Designing a minibinder against CsgE

The target is curli production assembly/transport protein CsgE from Salinibacter ruber: MKKGISVAGLIIDRTHSVIGRDFQDAFNDHWTEPEGVSSFTIRIDEQPLPQFGSKIQVSVEGTTLFQAQLRPEYQRIRKAARQAAARTRYYLQEFYEPREVY

The starting design is a 63-residue minibinder: QPPPNSPAGRWLRLIAEFRRLARERLARIRASGADLGEPRVAREVEMLRTIIEPSEFDTSFLQ

A model of the two together, with the target as the first chain:
């Protein structure tokens, strides 16, 4: 069933902190599969910023769709993740043209 | 404010363009008379509203 496109391969290189883990969990909670798109990879990267939190970056094949400096404040992390998920889904549906479904 | 041709400036322009296009699409949905209670329409409207909303996060890394 084509609407059952698998959840994107999320590659988390630097989510060892509570900020990165909470962001990824919230991103997944808000994630809605883009319609008609099947071959994409979403990367969620974290760069720790001692004393300032972490920089979170969400990208699809080198295109950055969301980036923010976040502190370990759960509700704000969830708000950021909701915005990132909506933006990433929108990008995939409107501007990304995958043709690698075989 | 970052220079418009810098990586940060290009990113901010991309986000502004997403917001502009999302506003246009939301306006078209409203003008079409679509049933906003229909689940598929409601999900699209929620996505578009989220994209349109100004975000303090988009500039947080520039501080």
């Amino acid at each position: 069933m084509k609407k059952g496109i698998s959840v994107a391969g999320l590659i988390i290189d630097r989510t060892h902190s509570v900020i990165g883990r909470d962001f990824q969990d919230a991103f997944n909670d808000h994630w809605t599969e883009p319609e008609g798109v099947s071959s994409f990879t979403i990367r969620i990267d974290e760069q720790p910023l001692p004393q300032f939190g972490s920089k979170i970056q969400v990208s699809v094949e080198g295109t950055t769709l969301f980036q923010a400096q976040l502190r370990p404040e759960y509700q704000r992390i969830r708000k950021a993740a909701r915005q990132a998920a909506a933006r990433t889904r929108y990008y995939l549906q409107e501007f990304y043209e995958p043709r690698e479904v075989y | 404010q970052p220079p418009p041709n810098s990586p940060a400036g290009r990113w901010l322009r991309l986000i502004a363009e997403f917001r502009r296009l999302a506003r246009e699409r939301l306006a078209r949905i409203r003008a079409s008379g679509a049933d906003l209670g229909e689940p598929r329409v409601a999900r699209e409207v929620e996505m578009l509203r989220t994209i349109i909303e100004p975000s303090e996060f988009d500039t947080s890394f520039l501080q």

The site spans a target helix, roughly Arg76 to Phe95, and a neighbouring strand, Thr64 to Leu70. It mixes nonpolar surface, including Leu65, Ala86 and Tyr90, with many positive side chains. The binder meets it with two helices and a trailing loop. All structures and binding outcomes here are computer predictions, not measurements.

Each variant edits the running best, initially the starting design, and is compared with it. Residues belong to the binder unless identified as the target's.

1. Leu21Val and Phe57Tyr come together. Leu21, in helix 1, touches target Phe95, while Phe57, in the loop, lies between the target's strand (Phe66, Ala68, Leu70) and helix (Arg76, Lys79, Ala80, Gln83). Predicted binding is sharply reduced. Val21 keeps target Phe95 and adds Tyr90, but Tyr57 retains only target Ala68 and Leu70. The added hydroxyl may not fit this groove, though either edit could be responsible.

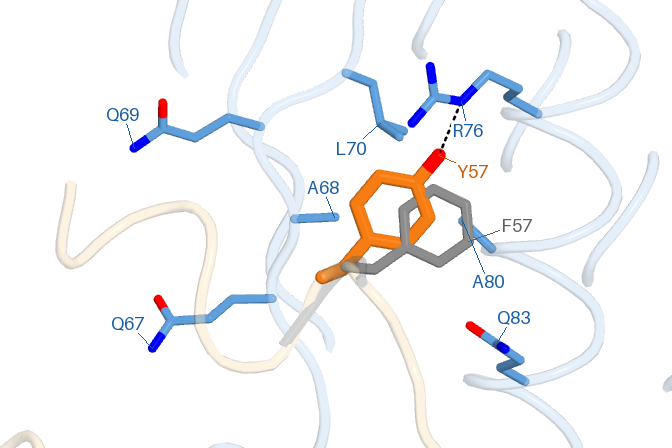
Phe57Tyr near target Ala68, Leu70 and Ala80, with the old side chain gray, the new one orange and target residues blue. The close-ups each come from a single predicted structure, whose polar contacts are dashed; the text goes by what most predictions agree on, which may be fewer bonds.

2. This variant pairs Leu48Ala with Phe57His. Leu48, in helix 2, rests against target Tyr90, and Phe57 occupies the groove. The pair leaves predicted binding greatly reduced. Ala48 has no lasting contact. His57 touches target Phe66 and Ala68 and forms a backbone hydrogen bond to Gln67, but loses the target helix. Both edits give up nonpolar surface, a plausible shared cause.

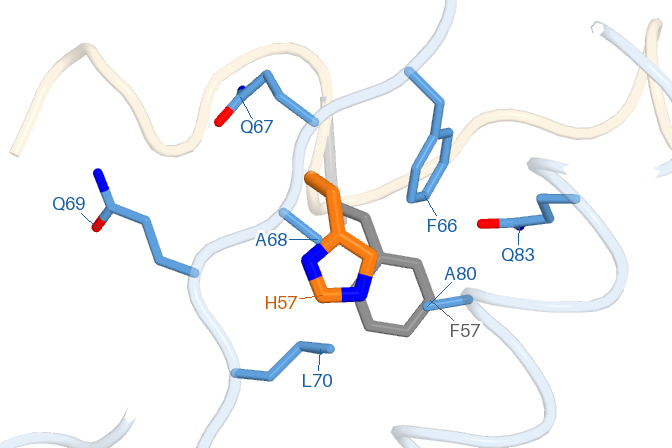
Phe57His beside target Phe66, Gln67 and Ala68.

3. Met47Gln replaces a helix 2 methionine that lies across target Ala86, Arg89 and Tyr90. Predicted binding is reduced. Gln47 hydrogen-bonds to target Arg89 but gives up the packing, and Arg40 loses its salt bridge to target Glu35. An exposed hydrogen bond, which competes with water, is probably poor payment for lost nonpolar contact.

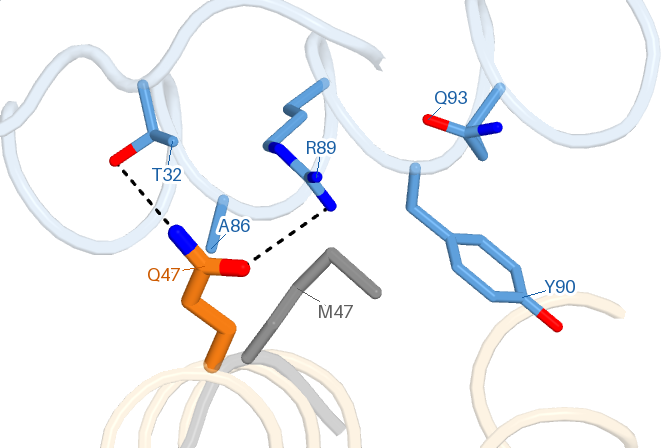
Met47Gln near target Ala86, Arg89 and Tyr90.

4. Trp11Phe alters a helix 1 residue that covers the target strand from Thr64 to Gln67 and hydrogen-bonds to that threonine's backbone. Predicted binding is improved, and this variant becomes the running best. Phe11 covers the same stretch without the hydrogen bond, while Glu46 gains a salt bridge to target Arg82. The bond appears dispensable, and the smaller ring may let the binder settle more comfortably.

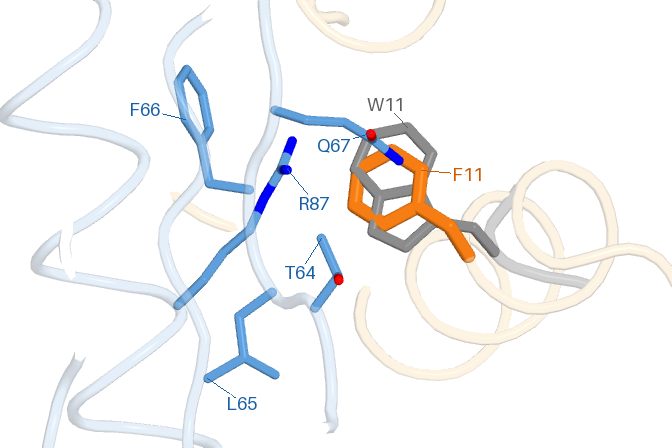
Trp11Phe against target Thr64, Leu65, Phe66 and Gln67.

5. Ile15Tyr changes the helix 1 residue that leans on target Arg87. The result is a large reduction in predicted binding. The binder can no longer be placed reliably on the target, so there are no new contacts to interpret. Tyrosine may simply be too bulky for the space.

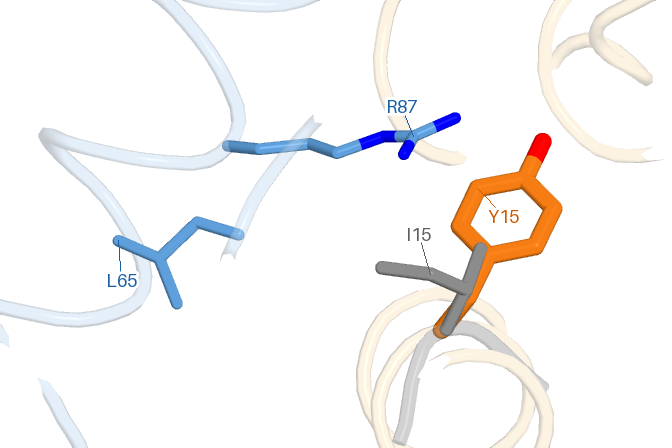
Ile15Tyr near target Leu65 and Arg87.

6. Phe11Gln puts an amide in place of the ring covering target Thr64 to Gln67. Predicted binding is reduced by a wide margin. Gln11 touches and hydrogen-bonds to target Gln67 alone, and elsewhere Phe18 leaves target Leu65 and Ile51 leaves target Ala86. A flexible polar chain seems unable to replace a flat face against this strand.

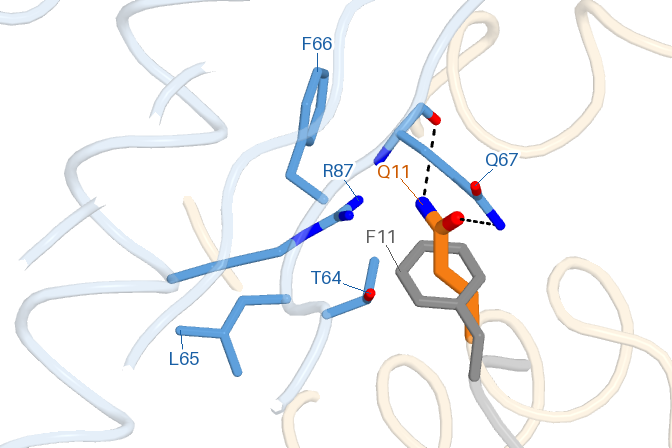
Phe11Gln beside target Thr64 to Gln67.

7. Arg25Lys and Glu56Asp both preserve charge. In the running best, Arg25 of helix 1 has no persistent partner, while Glu56 in the loop touches target Arg76 and forms a salt bridge with it. With both edits, predicted binding is improved, and they are carried forward alongside Phe11. Lys25 pairs with target Glu94, Asp56 keeps the bridge to target Arg76, and Glu44 gains one to target Arg89. Better charge pairing is a likely explanation, but neither edit can be credited alone.

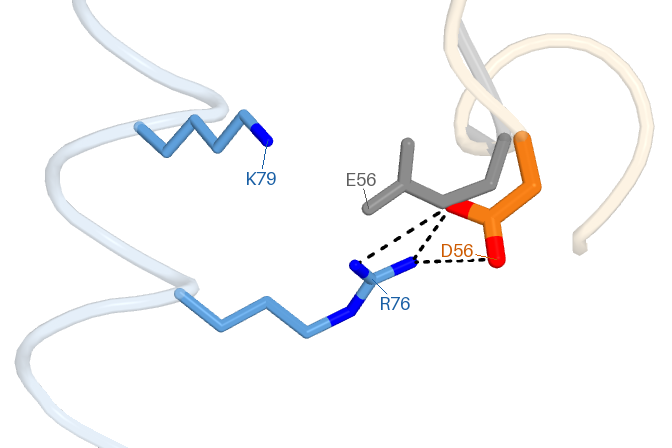
Glu56Asp near target Arg76 and Lys79.

8. Met47Tyr accompanies Asp58Glu. Met47 spans target Ala86, Arg89 and Tyr90, and Asp58 in the loop forms a salt bridge with target Arg87. Predicted binding is strongly reduced. Yet Glu58 keeps its bridge, and Tyr47 touches target Ala86 and Tyr90 while hydrogen-bonding to target Arg89 and the Tyr90 backbone. These contacts do not explain the drop. Glu44 does lose its bridge to target Arg89, so the larger ring may disturb its neighbours.

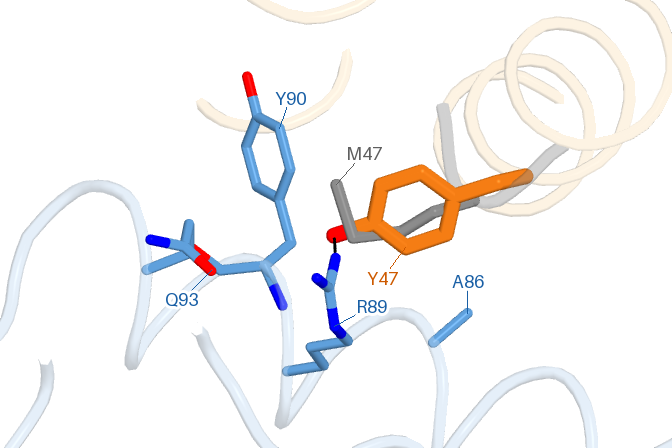
Met47Tyr among target Ala86, Arg89, Tyr90 and Gln93.

9. The edits are Glu46Ile, at a helix 2 residue paired with target Arg82, and Ser55Thr, at a loop residue hydrogen-bonded to target Gln83. Predicted binding is essentially unchanged, so neither is kept. Ile46 only grazes target Arg82, Thr55 rests against target Gln83, and Thr50 gains a backbone hydrogen bond to that glutamine. The original polar links may be worth little, or the new contacts may compensate.

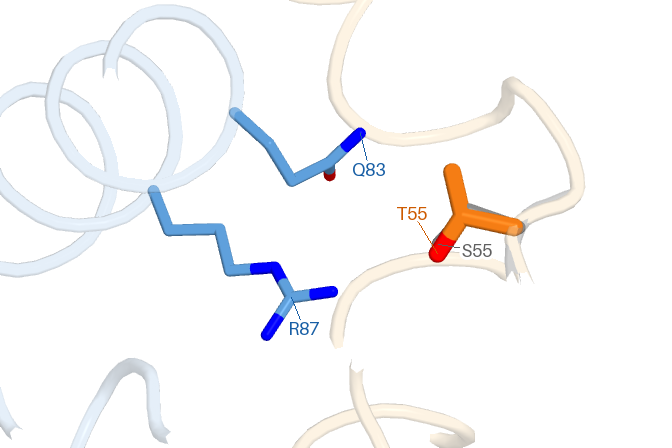
Ser55Thr near target Gln83 and Arg87.

10. Phe18Tyr is combined with Phe61Val. Phe18, in helix 1, nestles among target Leu65, Tyr90, Tyr91 and Phe95, while Phe61 in the loop touches target Lys55 and Gln67. The pair leaves predicted binding about the same and is set aside. Tyr18 loses target Leu65 but keeps the aromatic neighbours. Val61 retains its partners and adds target Ala68 and Gln69, suggesting that this position does not need a ring.

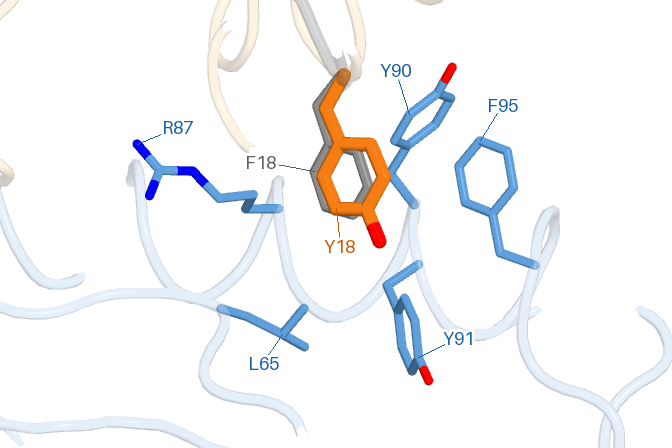
Phe18Tyr among target Leu65, Tyr90, Tyr91 and Phe95.

11. Phe11His arrives with Arg43Lys. Phe11 covers target Thr64 to Gln67, and Arg43 in helix 2 sits near the like-charged target Arg89. There is no clear change in predicted binding, and the running best stays. His11 covers the same strand and hydrogen-bonds to the backbone of target Thr64, while Lys43 brushes target Thr32 and Arg89. Ring shape may matter more at position 11 than strictly nonpolar character, although the second edit could mask a cost.

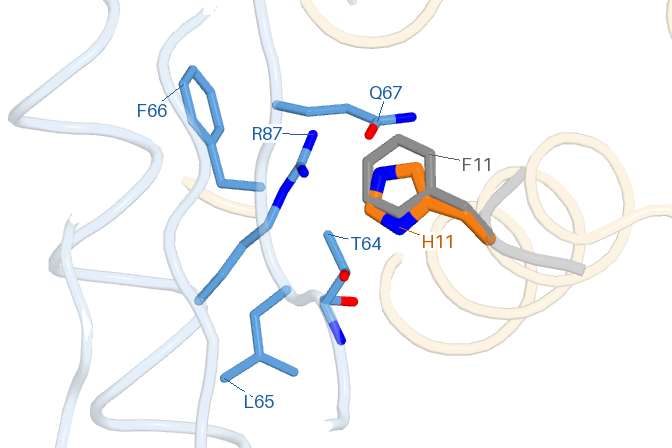
Phe11His against target Thr64 to Gln67.

12. Phe11Ser exchanges the ring over target Thr64 to Gln67 for a small hydroxyl side chain. Here predicted binding is reduced. Ser11 hydrogen-bonds to the backbone of target Thr64 but leaves the strand uncovered, again suggesting that coverage matters more than that bond. The contacts do not clearly explain why serine costs less than glutamine.

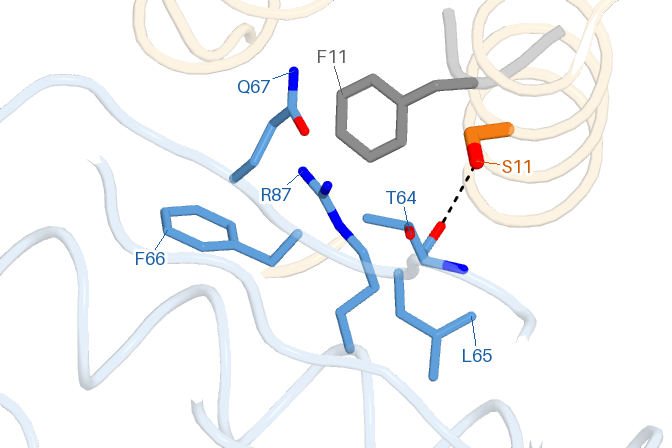
Phe11Ser beside target Thr64 to Gln67.

13. Leu21Tyr and Ser60Pro change a helix 1 contact with target Phe95 and a loop hydrogen bond to the backbone of target Gln69. Together they leave predicted binding much reduced. Tyr21 still touches target Phe95, whereas Pro60 makes no sustained contact. Proline has neither a hydroxyl nor a backbone NH and restricts the loop's shape, making it a plausible cause, but the larger tyrosine could also contribute.

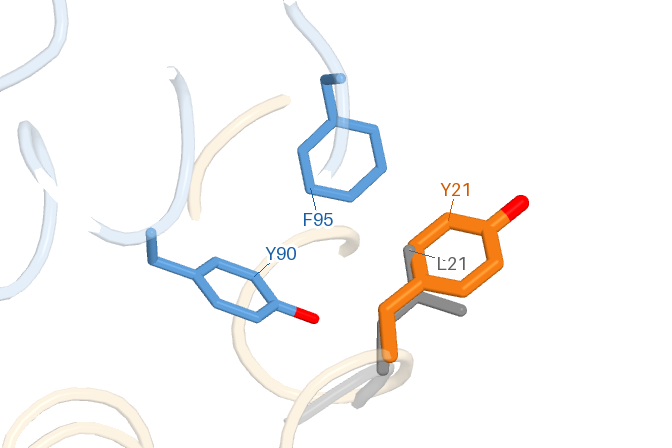
Leu21Tyr near target Tyr90 and Phe95.

14. Met47Lys places a positive charge where methionine lies over target Ala86, Arg89 and Tyr90. Predicted binding is reduced. Lys47 leaves that patch and merely skims target Thr32. Repulsion from target Arg89 may contribute, but neutral glutamine also fares poorly, so lost nonpolar packing is the likelier common reason.

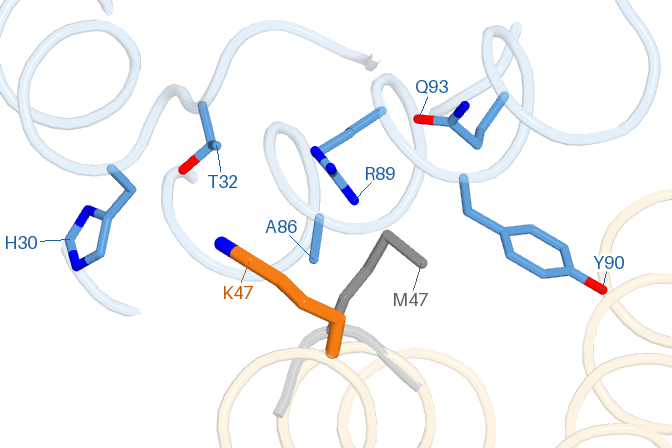
Met47Lys near target Thr32, Ala86, Arg89 and Tyr90.

15. Thr50Ser and Ile51Lys alter neighbours in helix 2. Thr50 touches target Arg82 and Ala86 and hydrogen-bonds to the arginine, while Ile51 sits against target Ala86, Arg87 and Tyr90. Predicted binding is severely reduced. No dependable bound arrangement emerges. Forcing a lysine into a nonpolar contact beside target Arg87 would be costly, although the serine's share is unknown.

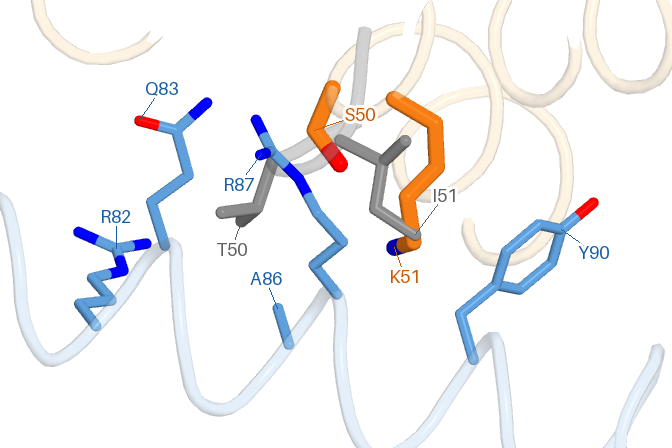
Ile51Lys and Thr50Ser near target Arg82, Ala86, Arg87 and Tyr90.

16. Phe57Leu changes the loop residue lying among target Phe66, Ala68, Leu70, Arg76, Lys79 and Ala80. Predicted binding is practically unchanged, and Phe57 stays. Leu57 loses target Phe66 and Leu70 but still reaches both strand and helix, unlike tyrosine and histidine in their paired variants. The groove appears to need a nonpolar occupant, though not necessarily an aromatic one.

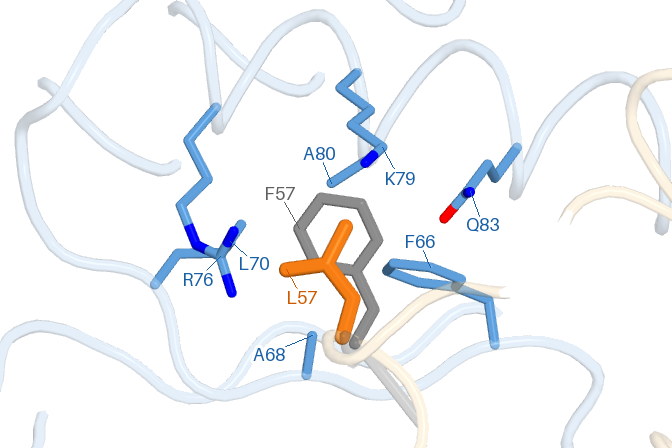
Phe57Leu among target Ala68, Arg76, Lys79 and Ala80.

17. Arg40Phe replaces a helix 2 arginine that touches target Glu35, without a salt bridge in the running best. This leaves predicted binding about level, and the edit is not retained. Phe40 touches the same glutamate. Since a ring serves as well as a charge, this contact with a target loop probably contributes little.

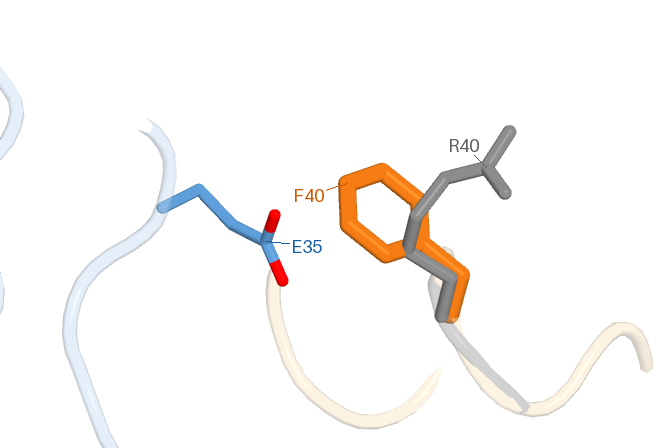
Arg40Phe beside target Glu35.

18. Ser60Thr adds a methyl group to the loop residue that hydrogen-bonds to the backbone of target Gln69. Predicted binding is effectively unchanged, so Ser60 remains. Thr60 preserves the bond and also rests against target Gln69. The methyl seems to fit without adding much.

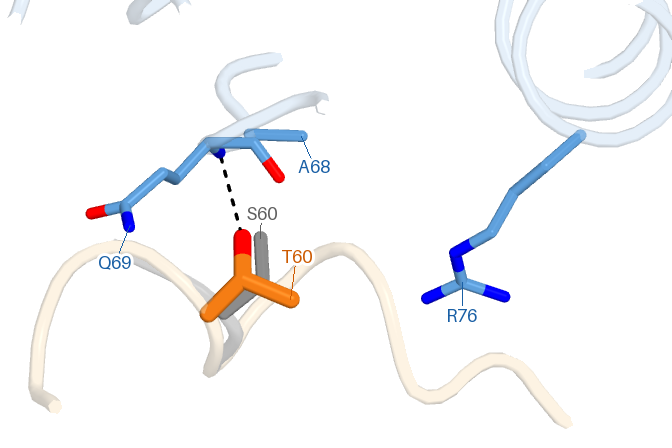
Ser60Thr near target Ala68, Gln69 and Arg76.

The overall best is variant 7, which carries Trp11Phe, Arg25Lys and Glu56Asp. Its predicted binding is greatly improved over the start, and its interface is modelled with confidence.

Its sequence is: QPPPNSPAGRFLRLIAEFRRLAREKLARIRASGADLGEPRVAREVEMLRTIIEPSDFDTSFLQ

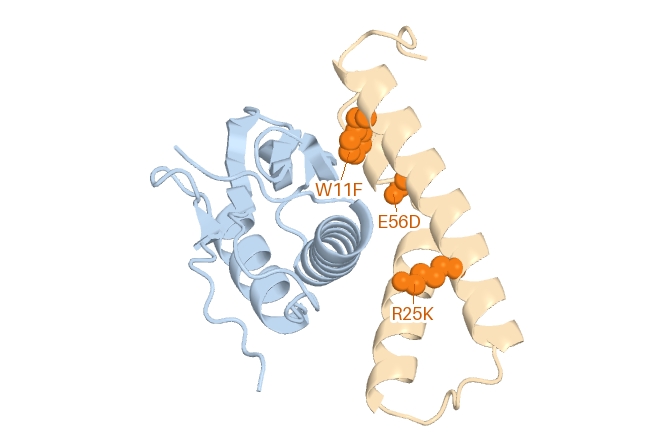
The final complex, with the target pale blue, the binder pale orange and side chains that differ from the start as orange spheres.

The predictions favor a binder that covers the target's strand and helix with well-fitted, largely nonpolar side chains. Position 11 prefers a compact ring over target Thr64 to Gln67: phenylalanine, or possibly histidine. Position 47 prefers methionine across target Ala86, Arg89 and Tyr90, and position 57 takes phenylalanine or leucine in the groove by target Ala68 and Ala80. Ile15 suits its place against target Arg87, and position 18 accepts phenylalanine or, in a paired variant, tyrosine among the target's aromatic residues. Leu21, Leu48 and Ile51 are sensible to retain, though they are only ever changed alongside other edits.

Around these contacts, the favored design matches charges: Lys25 with target Glu94, and Glu44, Asp56 and Asp58 with target Arg89, Arg76 and Arg87. Serine or threonine at position 60 maintains the hydrogen bond to the target strand. Positions 40, 43, 46, 55 and 61 appear more forgiving.

The predictions argue against glutamine or serine at position 11, glutamine or lysine at 47, and tyrosine at 15. Less certainly, because the evidence comes from pairs, they discourage tyrosine at 47, lysine at 51, polar rings at 57 and proline at 60. Across this site, they favor preserving a close fit over trading it for a hydrogen bond.